# Nanobody swaps against UPF0125 protein SBBP1_490005

The target is UPF0125 protein SBBP1_490005, from unclassified Burkholderiales.

Target sequence: MSAIDRIRVTVVYALAQHQWEVPVAVEAGASVQAAIDRSGLLEALPELRSRVLEVGIFHRRCSLDAQVRDGDLIEIYRPLQIDPKQARRLRAAAKDVRRRTPAGRP

Starting nanobody, numbered sequentially along the chain: QVQLQESGGGLVQAGGSLRLSCAASGTIDGIKIMGWYRQAPGKEREFVAAILGEVIKSYADSVKGRFTISRDNAKNTVYLQMNSLKPEDTAVYYCAVTDNPGLDPGSVFYWGQGTQVTVSS

Co-folded model of the target and the binder:
């Protein structure tokens, strides 16, 4: 049972007028995805589970694989409303790229 | 079907503290957001703070850093700790239940009766 260095970050879901915030403790070296998963936001807000997440750290876009640092503000941007045509295009593009791209890309 | 009972309001000097409580009776299926709104004389009711579950919180910019919302699910009670109070915090404070994470007052399903908070300079 070795001690794991822990860092504290804040995960934020920003809406037009307000934002939801969750303080989260994660292991040093954790990803943005890991921090979001530990926040419980996806379970609490079903709207986040049904779409591709756009995320950032301190207002700069980043990948879900990006490492977080102590004190980071991790943002989930407001969901894009994807119409059926756009959803088909995104699925088709993702399928083609996936054969050449590492797993884990949204 | 849900009744909300606020307590803890009163008169306090600027810089002081108050703790509001809201006890809920009954249950609500689905997303359970509880929160606090306030209405000063001559103004519209405005959002103050909300909590989803026990740890997911939202605050109005005007109170962030001074107010803390918390929830005791075992008692079905939400609290608002108000520190560093200012005269502009003077208002009737309402407990509320909503399922809309946008927190618009129009989406509130249940309102409490309100508790007066008065902050003197």

All structures and outcomes here are computed predictions, untested by experiment.

## The CDR3 loop and the CDR2 strand

Problem: Would the nanobody swap D99N, in CDR3, tighten or loosen the modelled grip on the target?

Solution: Tighten it, by prediction. The swap removes a negative charge, but neither residue touches the target steadily, so contacts don't explain the gain. This mutant becomes the template, the best design so far and the base for further swaps.

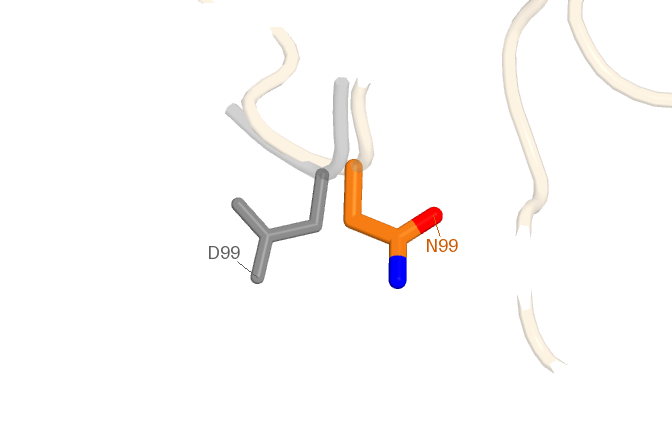
D99N has no target residue near enough to draw; close-ups show old side chains in gray, new ones in orange and target residues in blue. Here and below, any dashes link polar atoms that lie close in one sampled model; the description keeps to bonds found in a majority of the models.

Problem: Is any binding benefit expected from S58N in CDR2?

Solution: None; it is a predicted liability. Serine hydrogen-bonds to the target's Q19 backbone and rests against W20. Asparagine keeps this, packs against target H18 and Q19, and hydrogen-bonds to H18, as the binder's G102 backbone now does too. The added contacts leave the decline unexplained.

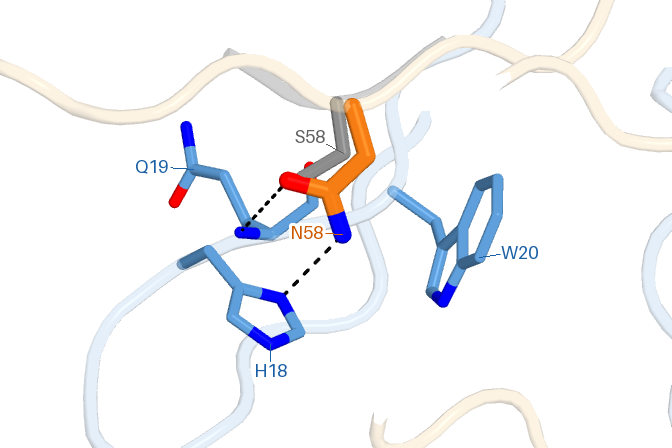
S58N with target H18, Q19 and W20.

Problem: Would you keep the CDR2 mutant A50H or drop it?

Solution: Drop it; predicted binding suffers badly. Alanine's methyl group lies against target W20, whereas the histidine mutant cannot be placed on the target reliably. There is probably no room for a ring here.

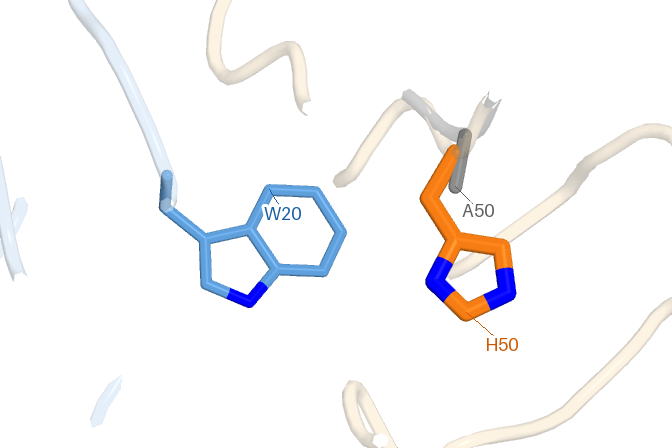
A50H laid onto the template's pose, with target W20.

Problem: Would P101V in CDR3 count as an affinity-maturing swap in the model?

Solution: No, it erodes predicted affinity. Proline nestles against target W20 and L45 and makes a backbone hydrogen bond to W20. Valine retains that bond and L45, but trades the W20 packing for target L15. Losing proline's stiffness may also unsettle the loop.

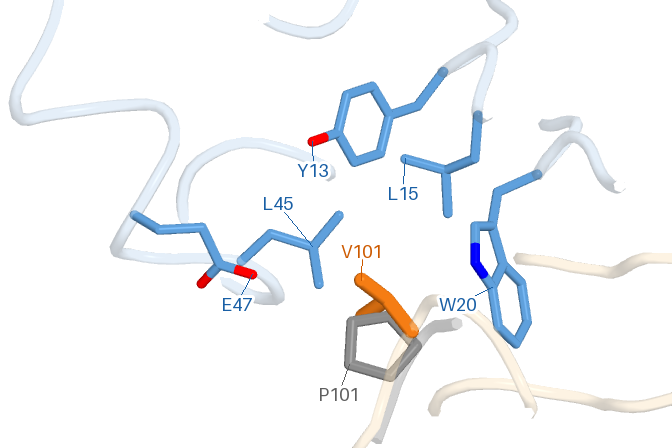
P101V among target Y13, L15, W20, L45 and E47.

Problem: Does A50T in CDR2 reduce predicted binding?

Solution: Yes, sharply. Alanine's contact with target W20 gives way to a complex with no dependable arrangement. Threonine is only modestly larger, so together with histidine it suggests a tight space that tolerates little added bulk or polarity.

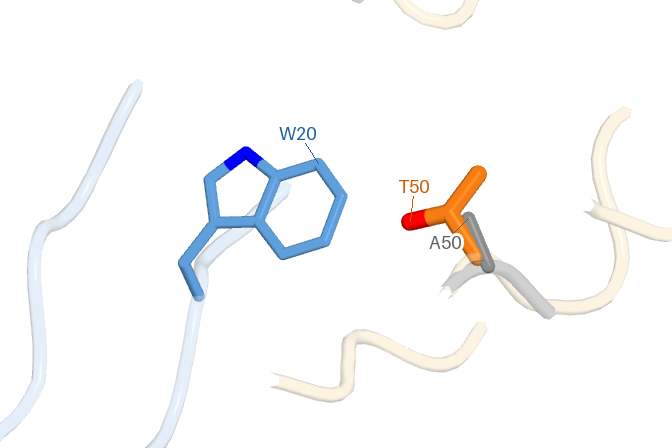
A50T laid onto the template's pose, with target W20.

Problem: Would L52F in CDR2 tighten or loosen the computed grip?

Solution: Loosen it, the model predicts. Leucine and phenylalanine both touch target W20, A44 and L45, so the contacts offer no explanation. A flat, rigid ring may suit this nonpolar patch less well than a branched aliphatic chain.

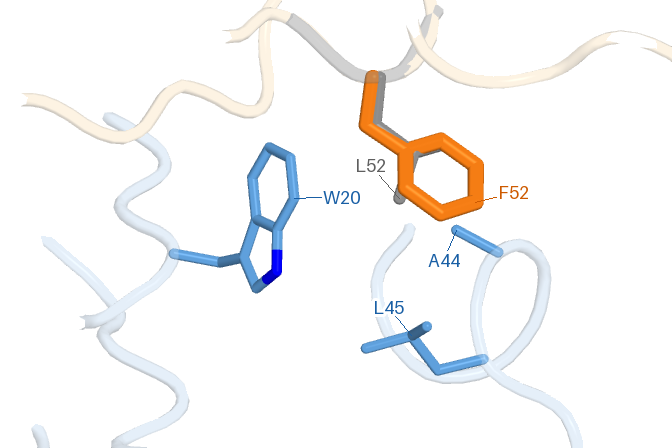
L52F with target W20, A44 and L45.

Problem: Is there any predicted binding benefit from P101D in CDR3?

Solution: None; it is a severe liability in the model. Proline's packing against target W20 and L45 disappears, along with the backbone hydrogen bond. Aspartate sits near the target's negatively charged E47, so repulsion probably compounds the loss.

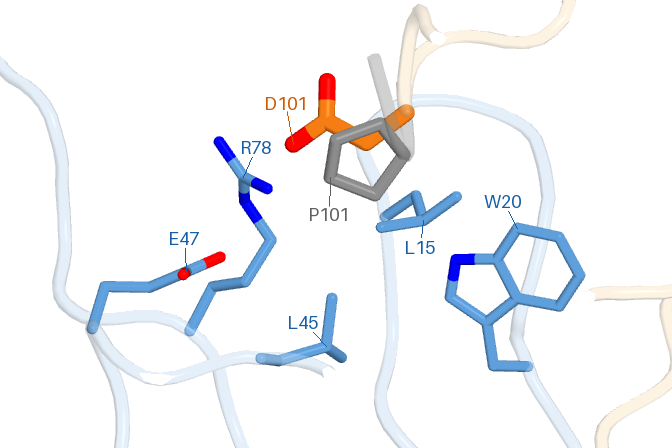
P101D among target L15, W20, L45, E47 and R78.

Problem: Would you keep or drop the CDR3 mutant P101L?

Solution: Drop it; computed binding suffers. Leucine preserves proline's backbone bond to target W20 and its packing against W20 and L45, and the binder's G102 gains a backbone hydrogen bond to target H18. Hydrophobic contact thus seems insufficient, and proline's compact, loop-restraining ring may be what matters.

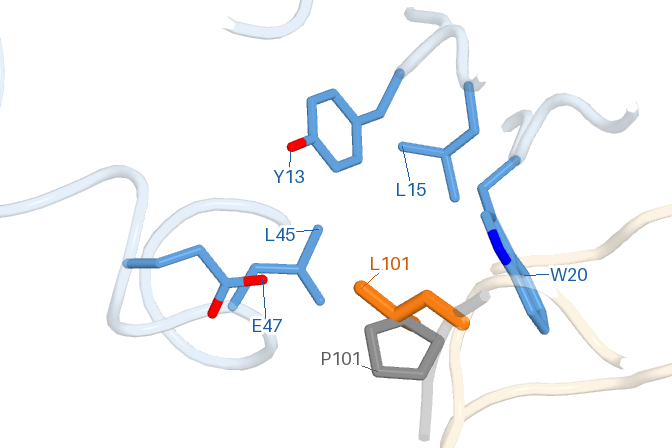
P101L among target Y13, L15, W20, L45 and E47.

## CDR1 and the neighbouring CDR2

Problem: Would I31L in CDR1, together with S58N in CDR2, be expected to mature affinity?

Solution: No, modelled affinity erodes. Position 31 has no lasting target contact with either residue. N58 again adds contacts with target H18 and Q19 to those serine makes, and the binder's G102 again bonds to H18. The result resembles S58N alone, with no sign of rescue by I31L.

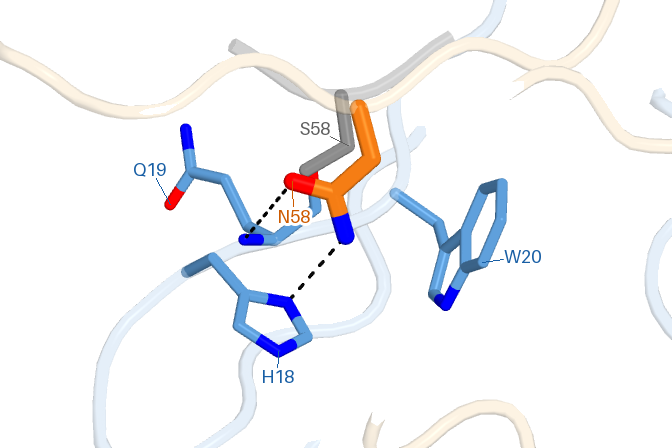
The S58N swap of the I31L/S58N mutant, with target H18, Q19 and W20.

Problem: Do the CDR1 swaps K32N and I33Y together reduce computed binding?

Solution: Yes, predicted binding falls steeply. In the template, K32 grazes target A44 and P46, while I33 leans on target W20. The mutant finds no convincing position on the target. Tyrosine might crowd W20, but the two swaps cannot be judged separately.

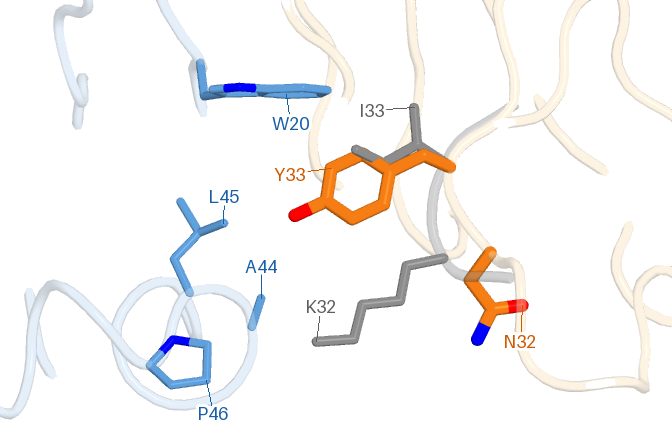
K32N and I33Y laid onto the template's pose, with target W20, A44, L45 and P46.

Problem: Would L52I with K57T, both in CDR2, tighten or loosen the modelled grip?

Solution: Tighten it, according to the prediction. Isoleucine meets target W20, A44 and L45 just as leucine does, and threonine keeps lysine's backbone-to-backbone hydrogen bond with target E21. Both new residues are beta-branched, which favors extended backbones and might steady CDR2 against the target's strand, though neither can be credited alone. This mutant becomes the template, carrying D99N with it. In it, the binder's K32 hydrogen-bonds to the target's A44 backbone.

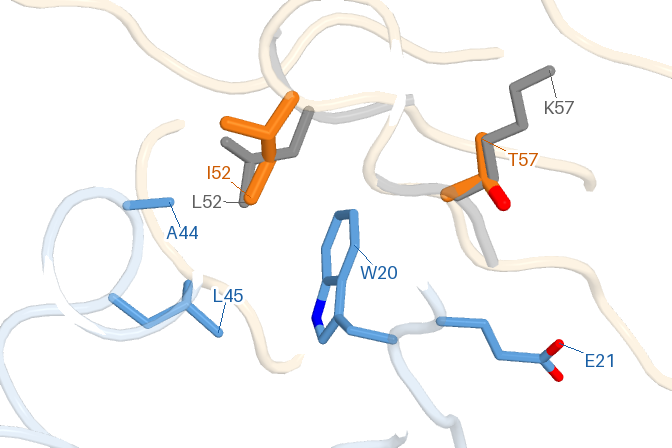
L52I and K57T with target W20, E21, A44 and L45.

Problem: Is any binding benefit predicted from G30R in CDR1?

Solution: No benefit and no harm in the model. Neither glycine nor arginine engages the target steadily, which probably explains why so different a side chain matters so little. The template stays as it is.

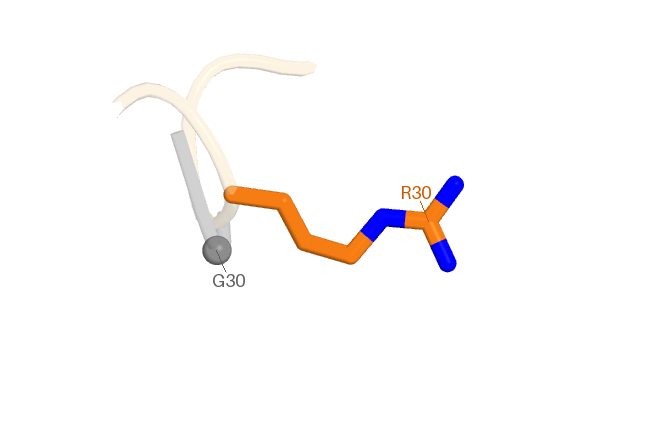
G30R, with no target residue near enough to draw.

## The nonpolar faces of CDR2 and CDR3

Problem: Would you keep or drop a mutant combining I51L in CDR2 with P101Y in CDR3?

Solution: Drop it; binding is expected to suffer. Position 51 only brushes target W20 either way. Tyrosine keeps proline's backbone bond to W20 and its L45 contact, but gives up W20 packing, reaching target P46 and hydrogen-bonding to the target's A44 backbone. The binder's K32 loses its own bond there. The decline fits the other proline replacements, although I51L may contribute.

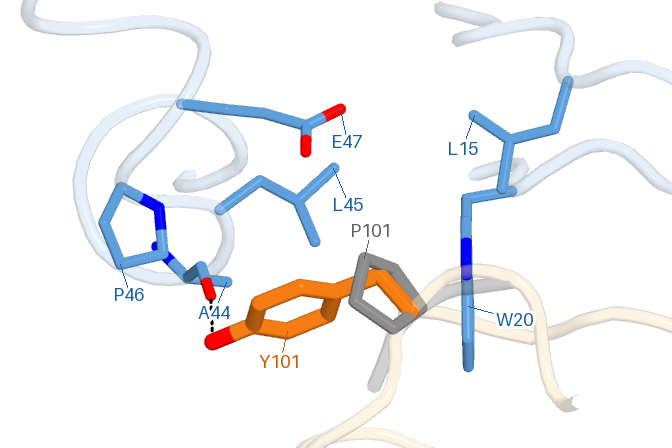
The P101Y swap of the I51L/P101Y mutant, with target L15, W20, A44, L45, P46 and E47.

Problem: Would I56K in CDR2 be considered affinity-maturing in the model?

Solution: No, it erodes predicted affinity drastically. Isoleucine fits against target W20, V22 and L41, while lysine leaves the binder's placement uncertain. Putting a charge into that hydrophobic cluster is probably costly.

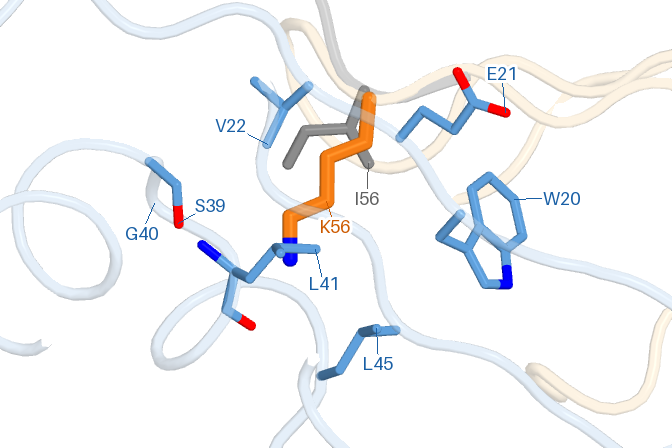
I56K laid onto the template's pose, with target W20, V22, L41 and their neighbours.

Problem: Do I52Y and Y59E, both in CDR2, reduce modelled binding?

Solution: Yes, the prediction drops a long way. Isoleucine touches target W20, A44 and L45, but tyrosine reaches only A44. Position 59 loses its faint contact with target Q19, and the binder's K32 no longer bonds to target A44. Poor fit of a ring at 52 would agree with the phenylalanine mutant, but the new charge at 59 could also be responsible.

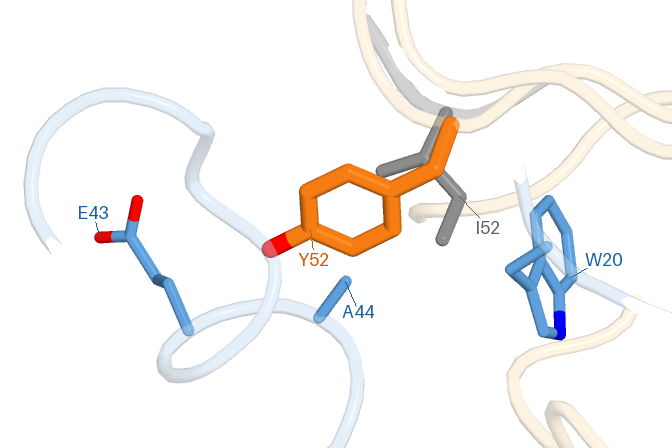
I52Y of the I52Y/Y59E mutant, with the template laid onto the new pose and target W20, E43 and A44.

Problem: Would I52V in CDR2 tighten or loosen the computed grip?

Solution: Loosen it, by prediction. Valine holds on to target W20 and A44 but loses L45, and the binder's K32 shifts its hydrogen bond from the target's A44 backbone to that of E43. One carbon shorter than isoleucine, valine probably underfills the patch.

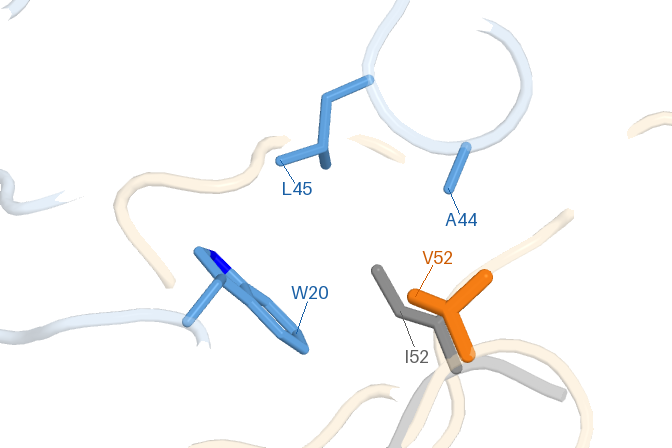
I52V with target W20, A44 and L45.

Problem: Is any binding benefit expected from L103N in CDR3?

Solution: None; it is a major predicted liability. Leucine lies against target H18 and W20. Asparagine leaves both to touch and hydrogen-bond with target Q17, and the binder's K32 loses its bond to target A44. The new polar contact apparently cannot replace nonpolar cover on those rings.

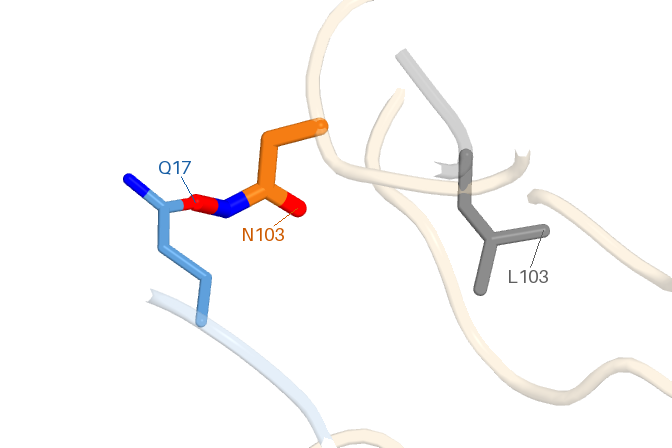
L103N beside target Q17, with the template laid onto the new pose.

## What this target wants

The best design carries L52I, K57T and D99N. It is predicted to bind better than the start, with a confidently modelled interface.

Final nanobody: QVQLQESGGGLVQAGGSLRLSCAASGTIDGIKIMGWYRQAPGKEREFVAAIIGEVITSYADSVKGRFTISRDNAKNTVYLQMNSLKPEDTAVYYCAVTNNPGLDPGSVFYWGQGTQVTVSS

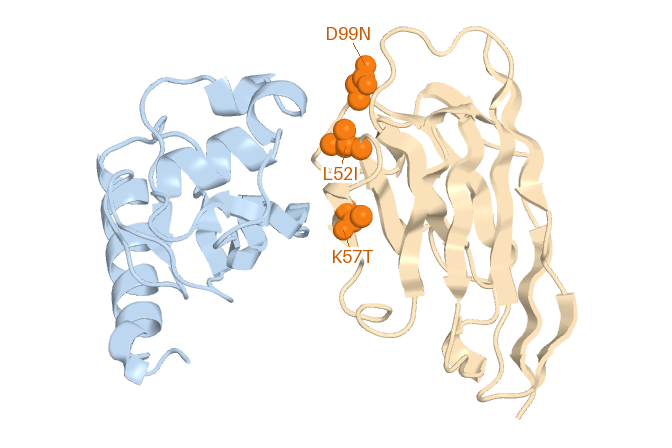
The final complex, with the target pale blue, the binder pale orange and the side chains that differ from the start as orange spheres.

The predictions favor a close-fitting, mostly nonpolar enclosure of target W20, formed by the binder's I33, A50, I52, I56, S58, P101 and L103. Position 50 prefers tiny alanine, and 52 a mid-sized aliphatic chain that reaches target L45. Position 56 wants a hydrophobe for target V22 and L41, assisted by the binder's V55 at V22. Position 101 prefers proline, and 103 a nonpolar side chain against target H18, which framework F47 also touches.

Polar contacts supplement this core. The binder's T57 pairs backbones with target E21, its K64 forms a salt bridge with E21, and its S58 and K32 hydrogen-bond to the target's Q19 and A44 backbones. Away from the contacts, the model favors asparagine over aspartate at 99 and tolerates arginine at 30.

The predictions argue against added bulk at 50, rings or a shorter chain at 52, lysine at 56, asparagine at 58 or 103, and replacing P101, especially with an acid near target E47. Around W20, they appear to reward fit more than extra contacts.